The target is a tail assembly chaperone from Comamonadaceae, or possibly one domain of it.

Target sequence: MAVVLTRSPAYWADAFYVIPDQPGKPIVIDFQLRFKHLKKTERKELDQRLEVNARRYRERLQAISEGKADPGFTPEILDKEVLDLVLVDWSGFQDEGGSPAIYTPAARAQLVEDFPGIEAAFIASYLQSRDPDQKREAAAKNSEVPSGTT

Starting minibinder sequence: NSKRLSKKEIQKLALDFLSKIANEAGRYFPGEEVEQLIKILAEVFREMFEKAEKGEKVDVEEVKEIFKKEELSEGQKLVAKVFIEKLREVLS

Structure prediction before any mutation:
């Protein structure tokens, strides 16, 4: 595929959300999200904030595992703030009239209120989608799990 | 269903289970419910560490009562049940 300079560089990614229906029989809803291709500096800044989140969460779990009081978790950046930066469209949702629901941040906020946990599914889709080489590299490492080689 | 646990055994149980909750539970119910579970489990683990320091046994039924004091959602109840089952395995 040739790289084309556009007014809105973005890409589509798969996502899913699980609704418990009966024990052992969850309903899986598949949909698609469109994410902005962040510029190098924008991505670096976002990654730095996400790393602060990861470090704070890791420190919290370590403290709990040592029998210390739970220090809690104060995120550097909220999931909502990440999505405000990168989410530009969606597909697979309908409005009450059965027509495709138009993506807006307000519609997303209503969806998040109505479907507990779906915001985390959006974040998981984004993080997975922006690092396809990481998936390919992980698969290669799994096939190389053997005697004596790194 | 009671047994003395070392601090090392409690730490391993805590790290393994808390990491699993953080990764899996967020796919099925709200972050606030996951946070409530982590807070409850932190209290459970602190009690278990205190018993280890005193040379006392960890009792599954006492841990179950900590969860019963809370108003838990159905998803949270399932996670608590998984934890109790894991604790029984460790104590057997």
């Amino acid at each position: 595929m040739a790289v084309v300079l556009t007014r809105s560089p973005a890409y589509w990614a798969d996502a899913f959300y699980v609704i418990p229906d009966q024990p052992g029989k969850p309903i899986v809803i598949d949909f698609q999200l469109r994410f902005k291709h962040l510029k190098k500096t924008e991505r670096k800044e976002l990654d730095q904030r996400l790393e602060v989140n990861a470090r704070r969460y890791r420190e919290r779990l370590q403290a709990i595992s040592e029998g210390k009081a739970d220090p809690g978790f104060t995120p550097e950046i909220l999931d909502k703030e990440v999505l405000d930066l990168v989410l530009v469209d969606w597909s697979g949702f309908q409005d009450e009239g059965g027509s495709p629901a138009i993506y807006t941040p307000a519609a997303r906020a209503q969806l998040v209120e109505d479907f507990p946990g779906i915001e985390a599914a959006f974040i998981a889709s984004y993080l997975q989608s922006r690092d396809p080489d990481q998936k390919r590299e992980a698969a290669a490492k799994n096939s190389e799990v053997p005697s004596g080689t790194t | 269903n009671s047994k003395r646990l070392s601090k090392k055994e409690i730490q391993k149980l805590a790290l393994d289970f808390l990491s699993k909750i953080a990764n899996e539970a967020g796919r099925y119910f709200p972050g606030e419910e996951v946070e409530q579970l982590i807070k409850i489990l932190a209290e459970v683990f602190r009690e278990m560490f205190e018993k280890a320091e005193k040379g006392e046994k960890v009792d599954v039924e006492e841990v179950k009562e900590i969860f019963k004091k809370e108003e838990l959602s159905e998803g949270q109840k399932l996670v608590a049940k998984v934890f109790i089952e894991k604790l029984r395995e460790v104590l057997s």

All structures and effects described here are predictions, and none rests on measured binding.

The first round makes four changes to the binder: Q to L at position 11, G to A at 26, F to E at 29 and F to Q at 49. Binder Q11 rests on target S65, F49 covers target S65, E66 and G67, G26 grazes target A120, and F29 has no stable partner. Due to these changes, the predicted interaction is undermined. The pose shifts, with L11 still on target S65 and Q49 hydrogen-bonded to its backbone. E29 bonds to the backbone of target D79, but lies near the negative charges of both D79 and E119, and repulsion may outweigh the new bonds. The starting design remains the current lead.

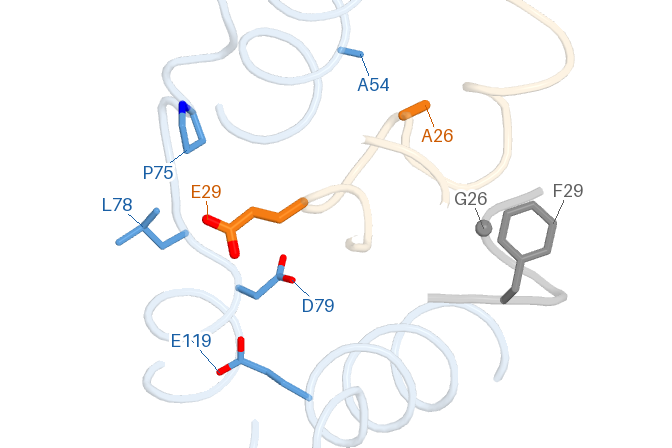
F to E at 29 and G to A at 26 near target L78, D79 and E119, with old side chains gray, new ones orange and target residues blue. Each close-up shows one of several predicted models, with close polar atoms joined by dashes; the text counts only contacts that most of the models share.

Round 2 changes S to I at position 19, P to L at 30 and F to T at 49. Binder S19 brushes target L61, the loop residue P30 lies against target P116, and F49 spans target S65 to G67. Predicted affinity afterwards stands below that of the current lead. In a shifted pose, I19 gains nothing, L30 leaves the target and the small T49 only skims target G67. Lost packing at two separate sites is the likely cost.

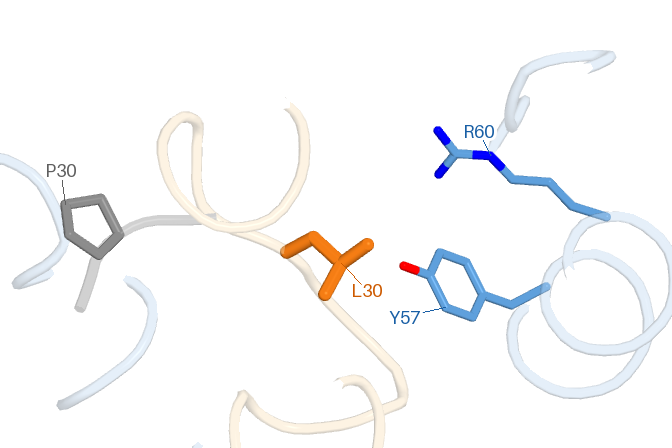
P to L at 30, with target Y57 and R60.

Round 3 changes L to A at position 18, R to L at 27 and E to K at 35. Binder L18 sits on target L61 and I64, E35 forms a salt bridge with target R60, and R27 has no lasting contact. Under these changes, predicted affinity for the target goes down sharply. The variant cannot be placed reliably, so its contacts are unknown. Shrinking a hydrophobic anchor and setting a positive charge opposite R60 could each contribute.

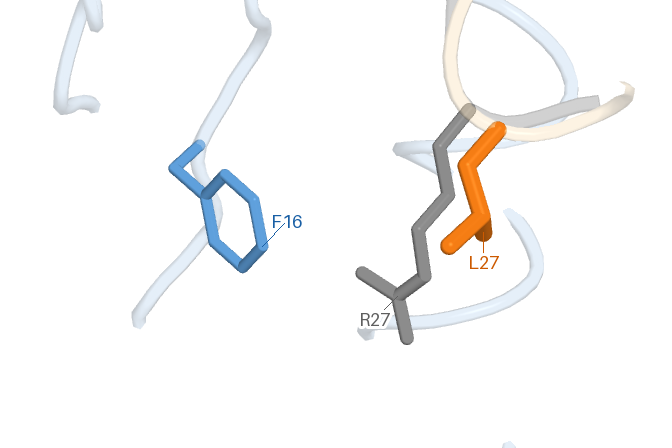
R to L at 27, with target F16.

Round 4 changes L to V at position 18, the binder's contact with target L61 and I64, and K to Q at 39, which lightly touches target R60 and D70. In predicted binding, the advantage goes to the current lead. The pose shifts and Q39 keeps the same faint contacts, while V18 reaches only target L61. Valine is probably too short to cover both hydrophobic residues.

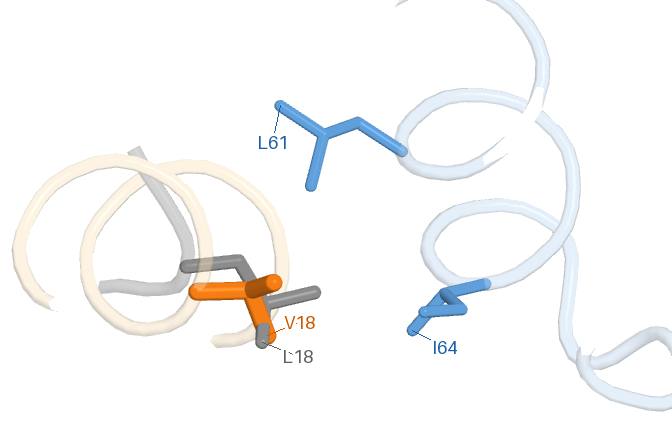
L to V at 18, with target L61 and I64.

Round 5 changes Q to N at position 11, A to E at 14, R to Q at 27 and E to V at 35. Binder Q11 and A14 both meet target S65, R27 has no fixed partner, and E35 pairs with target R60. For this variant, the predicted binding affinity declines steeply. No dependable pose emerges. Valine cannot form the salt bridge, and a glutamate may not fit where alanine lies close against the target helix.

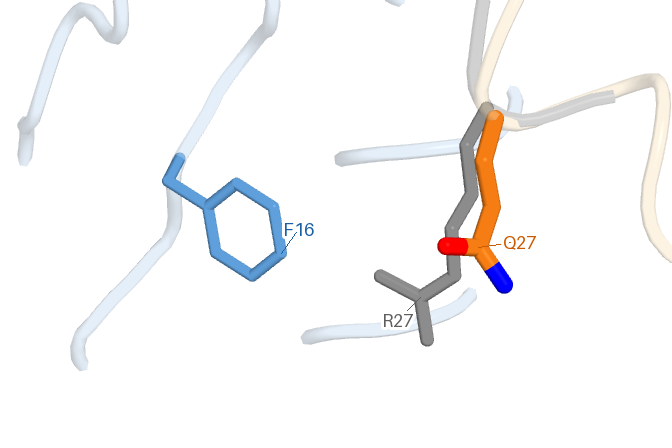
R to Q at 27, with target F16.

Round 6 changes L to F at position 15, R to N at 27, F to I at 29 and K to M at 39. Binder L15 contacts target S65, K39 grazes target R60 and D70, and the other two hold no stable contact. Due to these changes, the modelled interaction is weakened. The binder docks differently, with F15 on target P20, N27 on target Y57 and M39 on target P26. The bulkier ring at 15 may not fit the original site, though no change is tested alone.

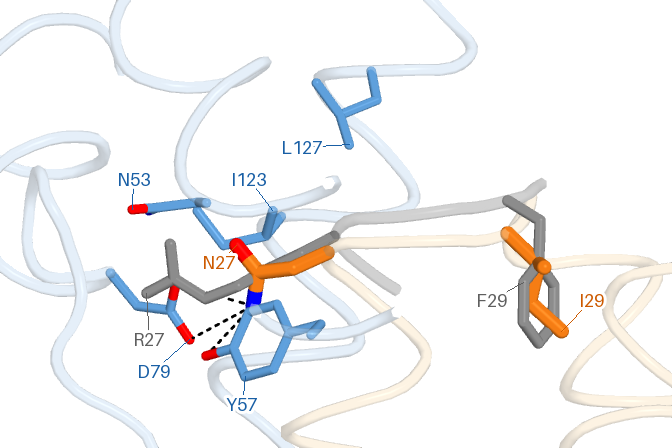
R to N at 27 and F to I at 29, with target N53, Y57, D79, I123 and L127.

Round 7 changes A to G at position 14, E to R at 35, F to I at 45 and F to W at 49. Binder A14 touches target S65, E35 pairs with target R60, F45 brushes target I64, and F49 covers target S65 to G67. Predicted affinity afterwards stands about level with that of the current lead, which is retained. The pose, however, is different: R35 pairs with target D30 and lies on F16, while I45 and W49 meet target P23. These contacts apparently compensate for those left behind.

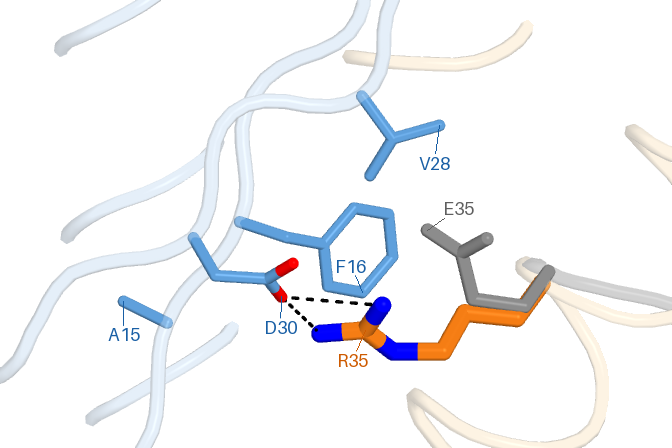
E to R at 35, with target A15, F16, V28 and D30.

Round 8 changes R to I at position 27, Y to S at 28 and K to F at 39. Binder R27 and Y28 have no persistent contact, and K39 only skims target R60 and D70. Under these changes, predicted affinity goes down by a wide margin. The variant finds no reliable placement, and the sparse contacts of the old residues do not explain the loss.

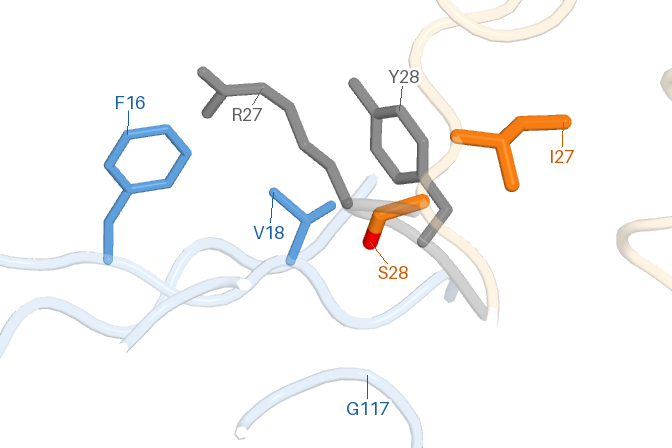
Y to S at 28 and R to I at 27, with target F16, V18 and G117.

Round 9 changes Q to S at position 11, which rests on target S65, and E to D at 35, the partner of target R60. Against the current lead, predicted binding is roughly a tie, and neither change is kept. In a shifted pose, S11 hydrogen-bonds to the backbone of target S65 and D35 preserves the salt bridge. The charge at 35 seems to matter more than the side chain's length.

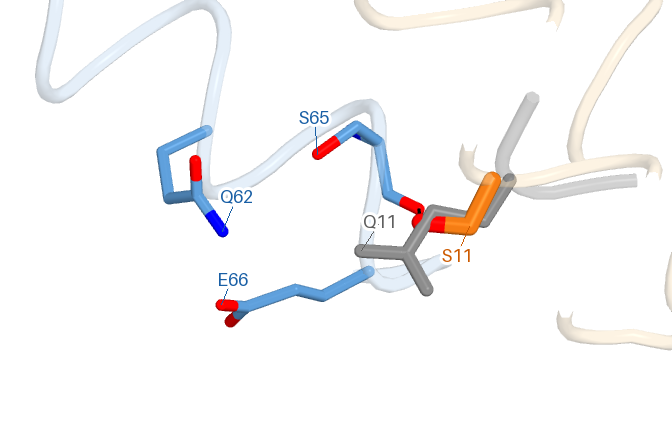
Q to S at 11, with target Q62, S65 and E66.

Round 10 changes K to Q at position 39, in light contact with target R60 and D70, and F to H at 49, which lies across target S65 to G67. For this variant, the predicted binding affinity improves, and it becomes the current lead. The pose shifts, and Q39 merely grazes target D70. H49 still packs against target E66 and G67 and adds hydrogen bonds to the backbone of S65 and G67. A polar ring plausibly suits the exposed backbone at this helix end, although removing a positive charge near R60 may also help.

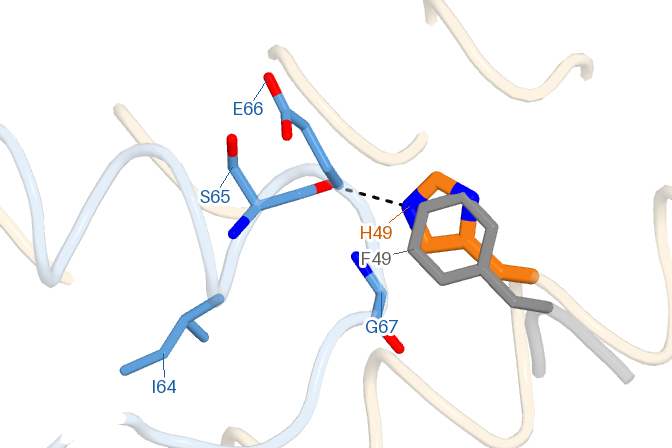
F to H at 49, with target I64, S65, E66 and G67.

Round 11 changes Q to F at position 11 and R to L at 46, where the binder contacts target S65 and G67 respectively. Due to these changes, the predicted interaction is severely undermined. The binder moves to another pose, in which F11 skims target P20 and D21, and L46 skims target P23 and G24. Two hydrophobic replacements may be a poor match for the polar helix end.

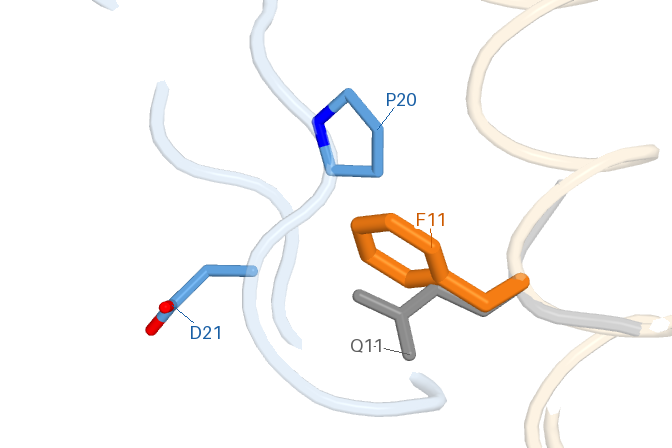
Q to F at 11, with target P20 and D21.

Round 12 changes G to P at position 26, G to Y at 31 and I to L at 38. Binder G26 brushes target G117 and A120, G31 has no stable contact, and I38 lies against target R60. Predicted affinity afterwards stands above that of the current lead, and all three changes are carried forward. P26 and L38 keep the same partners, Y31 just reaches target F73, and binder H49 loses its bond to target G67. These contacts do not explain the gain; replacing two flexible glycines may stiffen the binder around its loop.

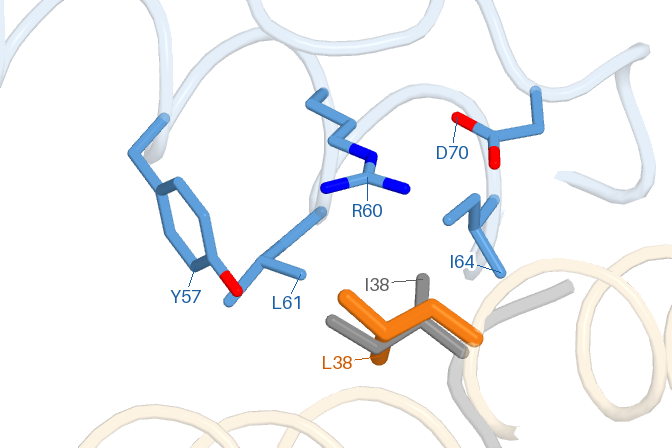
I to L at 38, with target Y57, R60, L61, I64 and D70.

Round 13 changes E to R at position 35, the salt-bridge partner of target R60, and L to F at 41, which grazes target I64. Under these changes, predicted affinity goes down markedly. F41 has no lasting contact, and R35 again pairs with target D30 in a different pose. Repulsion from R60 probably disfavors the original site, and the additional contacts at target P23 seen in round 7 are not supplied by F41.

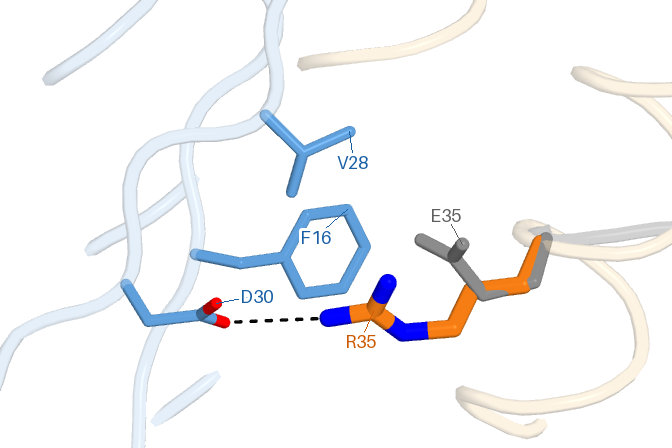
E to R at 35, with target F16, V28 and D30.

Round 14 changes R to L at position 27, F to L at 29 and V to L at 90. In the current lead, binder R27 hydrogen-bonds to the backbone of target F16 and packs against F16 and A121. F29 brushes target P116 and G117, and V90 has no partner. In predicted binding, the current lead has the advantage. None of the three leucines holds a contact. The likeliest cost is at 27, where leucine lacks both the reach and the hydrogen-bond donors of arginine.

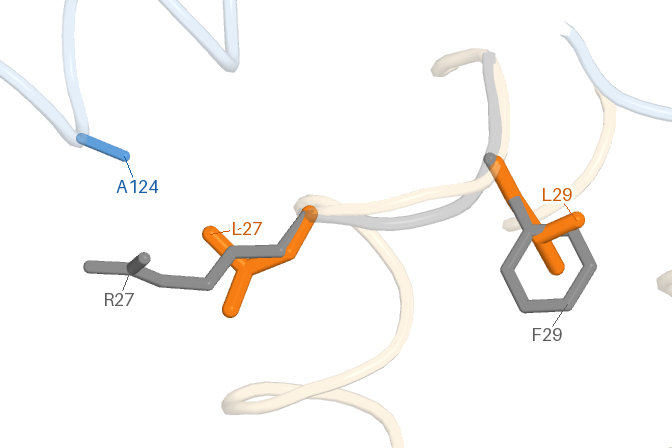
R to L at 27 and F to L at 29, with target A124.

Round 15 changes L to I at position 18, A to F at 22, R to A at 27 and F to Q at 29. Binder L18 covers target L61, I64 and S65, A22 meets target Y57, R27 bonds to target F16, and F29 skims target P116 and G117. For this variant, the predicted binding affinity declines. The pose shifts, and F22 and binder L38 both contact target Y57. However, I18 retains only target L61, while A27 and Q29 make glancing contacts. The loss of the F16 bond and the thinner packing at 18 probably both count.

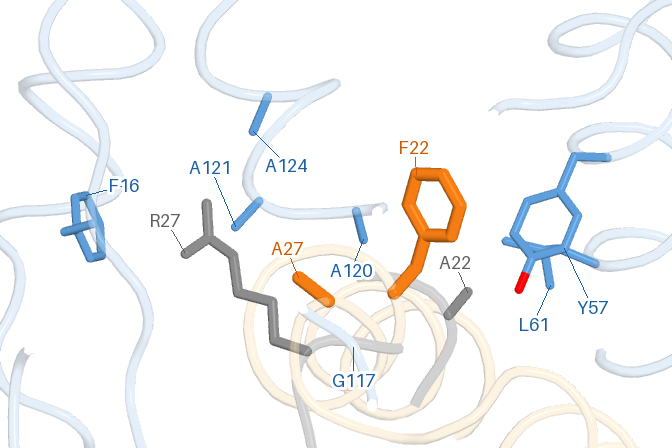
R to A at 27 and A to F at 22, with target F16, Y57, L61, G117, A120 and A121.

Round 16 changes Y to H at position 28, F to L at 29, E to D at 35 and E to F at 47. Binder Y28 rests on target V18, F29 brushes target P116 and G117, E35 pairs with target R60, and E47 has no partner. Due to these changes, the predicted interaction is reinforced, and the variant becomes the current lead. The changed positions keep the same contacts, but binder Y31 now packs against and hydrogen-bonds to target D79, and L38 gains target Y57. The benefit seems to come indirectly, through better seating of the binder's second helix.

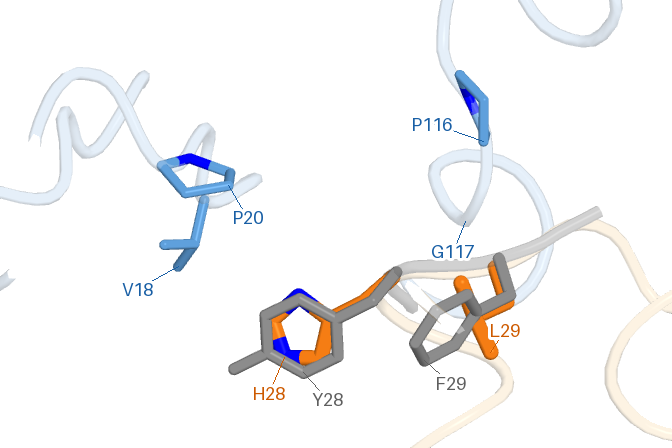
Y to H at 28 and F to L at 29, with target V18, P20, P116 and G117.

Round 17 changes R to M at position 27, P to A at 30 and Q to I at 39. Binder R27 engages target F16 and A121, P30 lies on target P116, and Q39 grazes target R60 and D70. Predicted affinity afterwards stands below that of the current lead. M27 keeps only target A121, A30 slips to light contact, I39 adds nothing, and binder Y31 loses target D79. Methionine is long but cannot donate a hydrogen bond, which, along with looser loop packing, likely accounts for the drop.

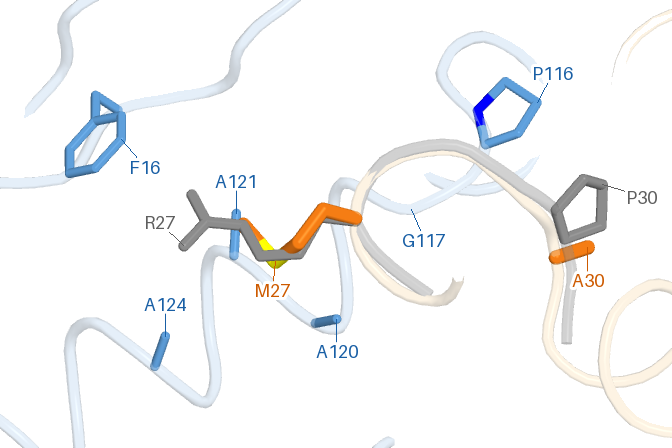
R to M at 27 and P to A at 30, with target F16, P116, G117, A120 and A121.

Round 18 changes H to Y at position 28, P to Y at 30 and F to V at 45. Binder H28 contacts target V18, P30 contacts target P116, and F45 skims target I64 and G67. Under these changes, predicted affinity goes up, and all three are kept. Y28 covers target V18 and P20, while Y30 packs against target E113, F115 and P116 and hydrogen-bonds to the E113 backbone. V45 settles on target I64 and S65, and binder L15 and R27 gain target L61 and A120 respectively. The tyrosines probably widen the interface while the smaller valine allows a closer fit.

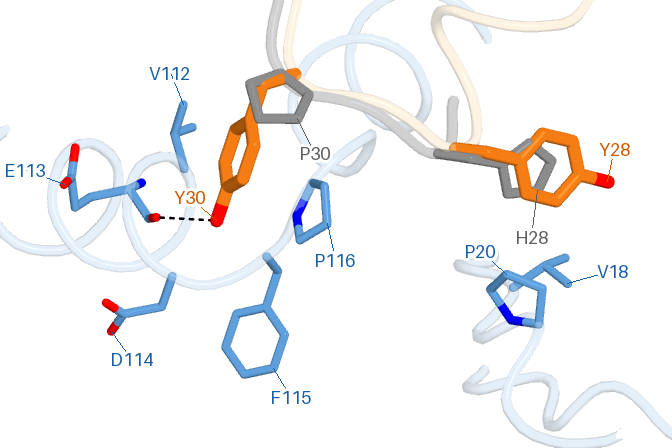
P to Y at 30 and H to Y at 28, with target V18, P20, E113, F115 and P116.

This variant is the best design overall, combining rounds 10, 12, 16 and 18. It is predicted to bind far more strongly than the starting design, with a confidently modelled interface.

Final sequence: NSKRLSKKEIQKLALDFLSKIANEAPRYLYYEEVDQLLQILAEVVRFMHEKAEKGEKVDVEEVKEIFKKEELSEGQKLVAKVFIEKLREVLS

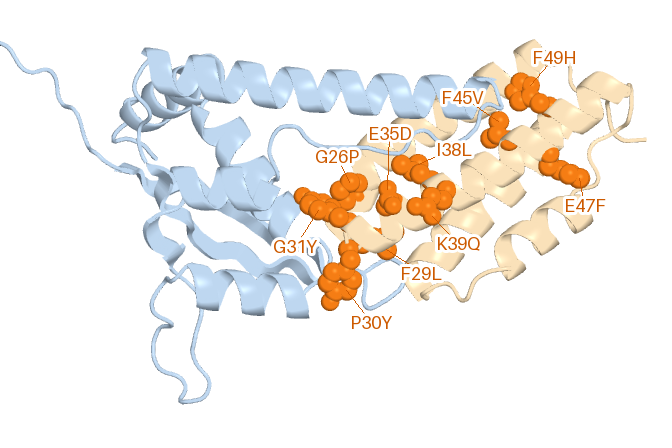
The final complex, with the target pale blue, the binder pale orange and side chains that differ from the start as orange spheres.

The predictions favor a binder that holds two regions of this target, though most changes were tested in groups and individual contributions are inferred. The first is the target helix from Y57 to E66. It suits leucine at binder position 18, spanning target L61 and I64, supported by binder L15 and L38 and the compact A14, A22, A42 and V45. An acid at binder 35, either D or E, pairs with target R60, and histidine at 49 offers both a ring and a hydrogen bond to the helix end.

The second region is met by the binder's loop and its flanks. Here the predictions favor arginine at 27 for the backbone of target F16, and tyrosines at 28 for target V18 and P20, at 30 for target E113 to P116, and at 31 for target D79.

The predictions argue against shorter or β-branched residues at binder 18, replacing R27, an acid at 29 near target D79 and E119, and phenylalanine at 11 or 15. A positive charge at 35 is also best avoided, since it comes with a lost or relocated pose and at best a tie in predicted binding.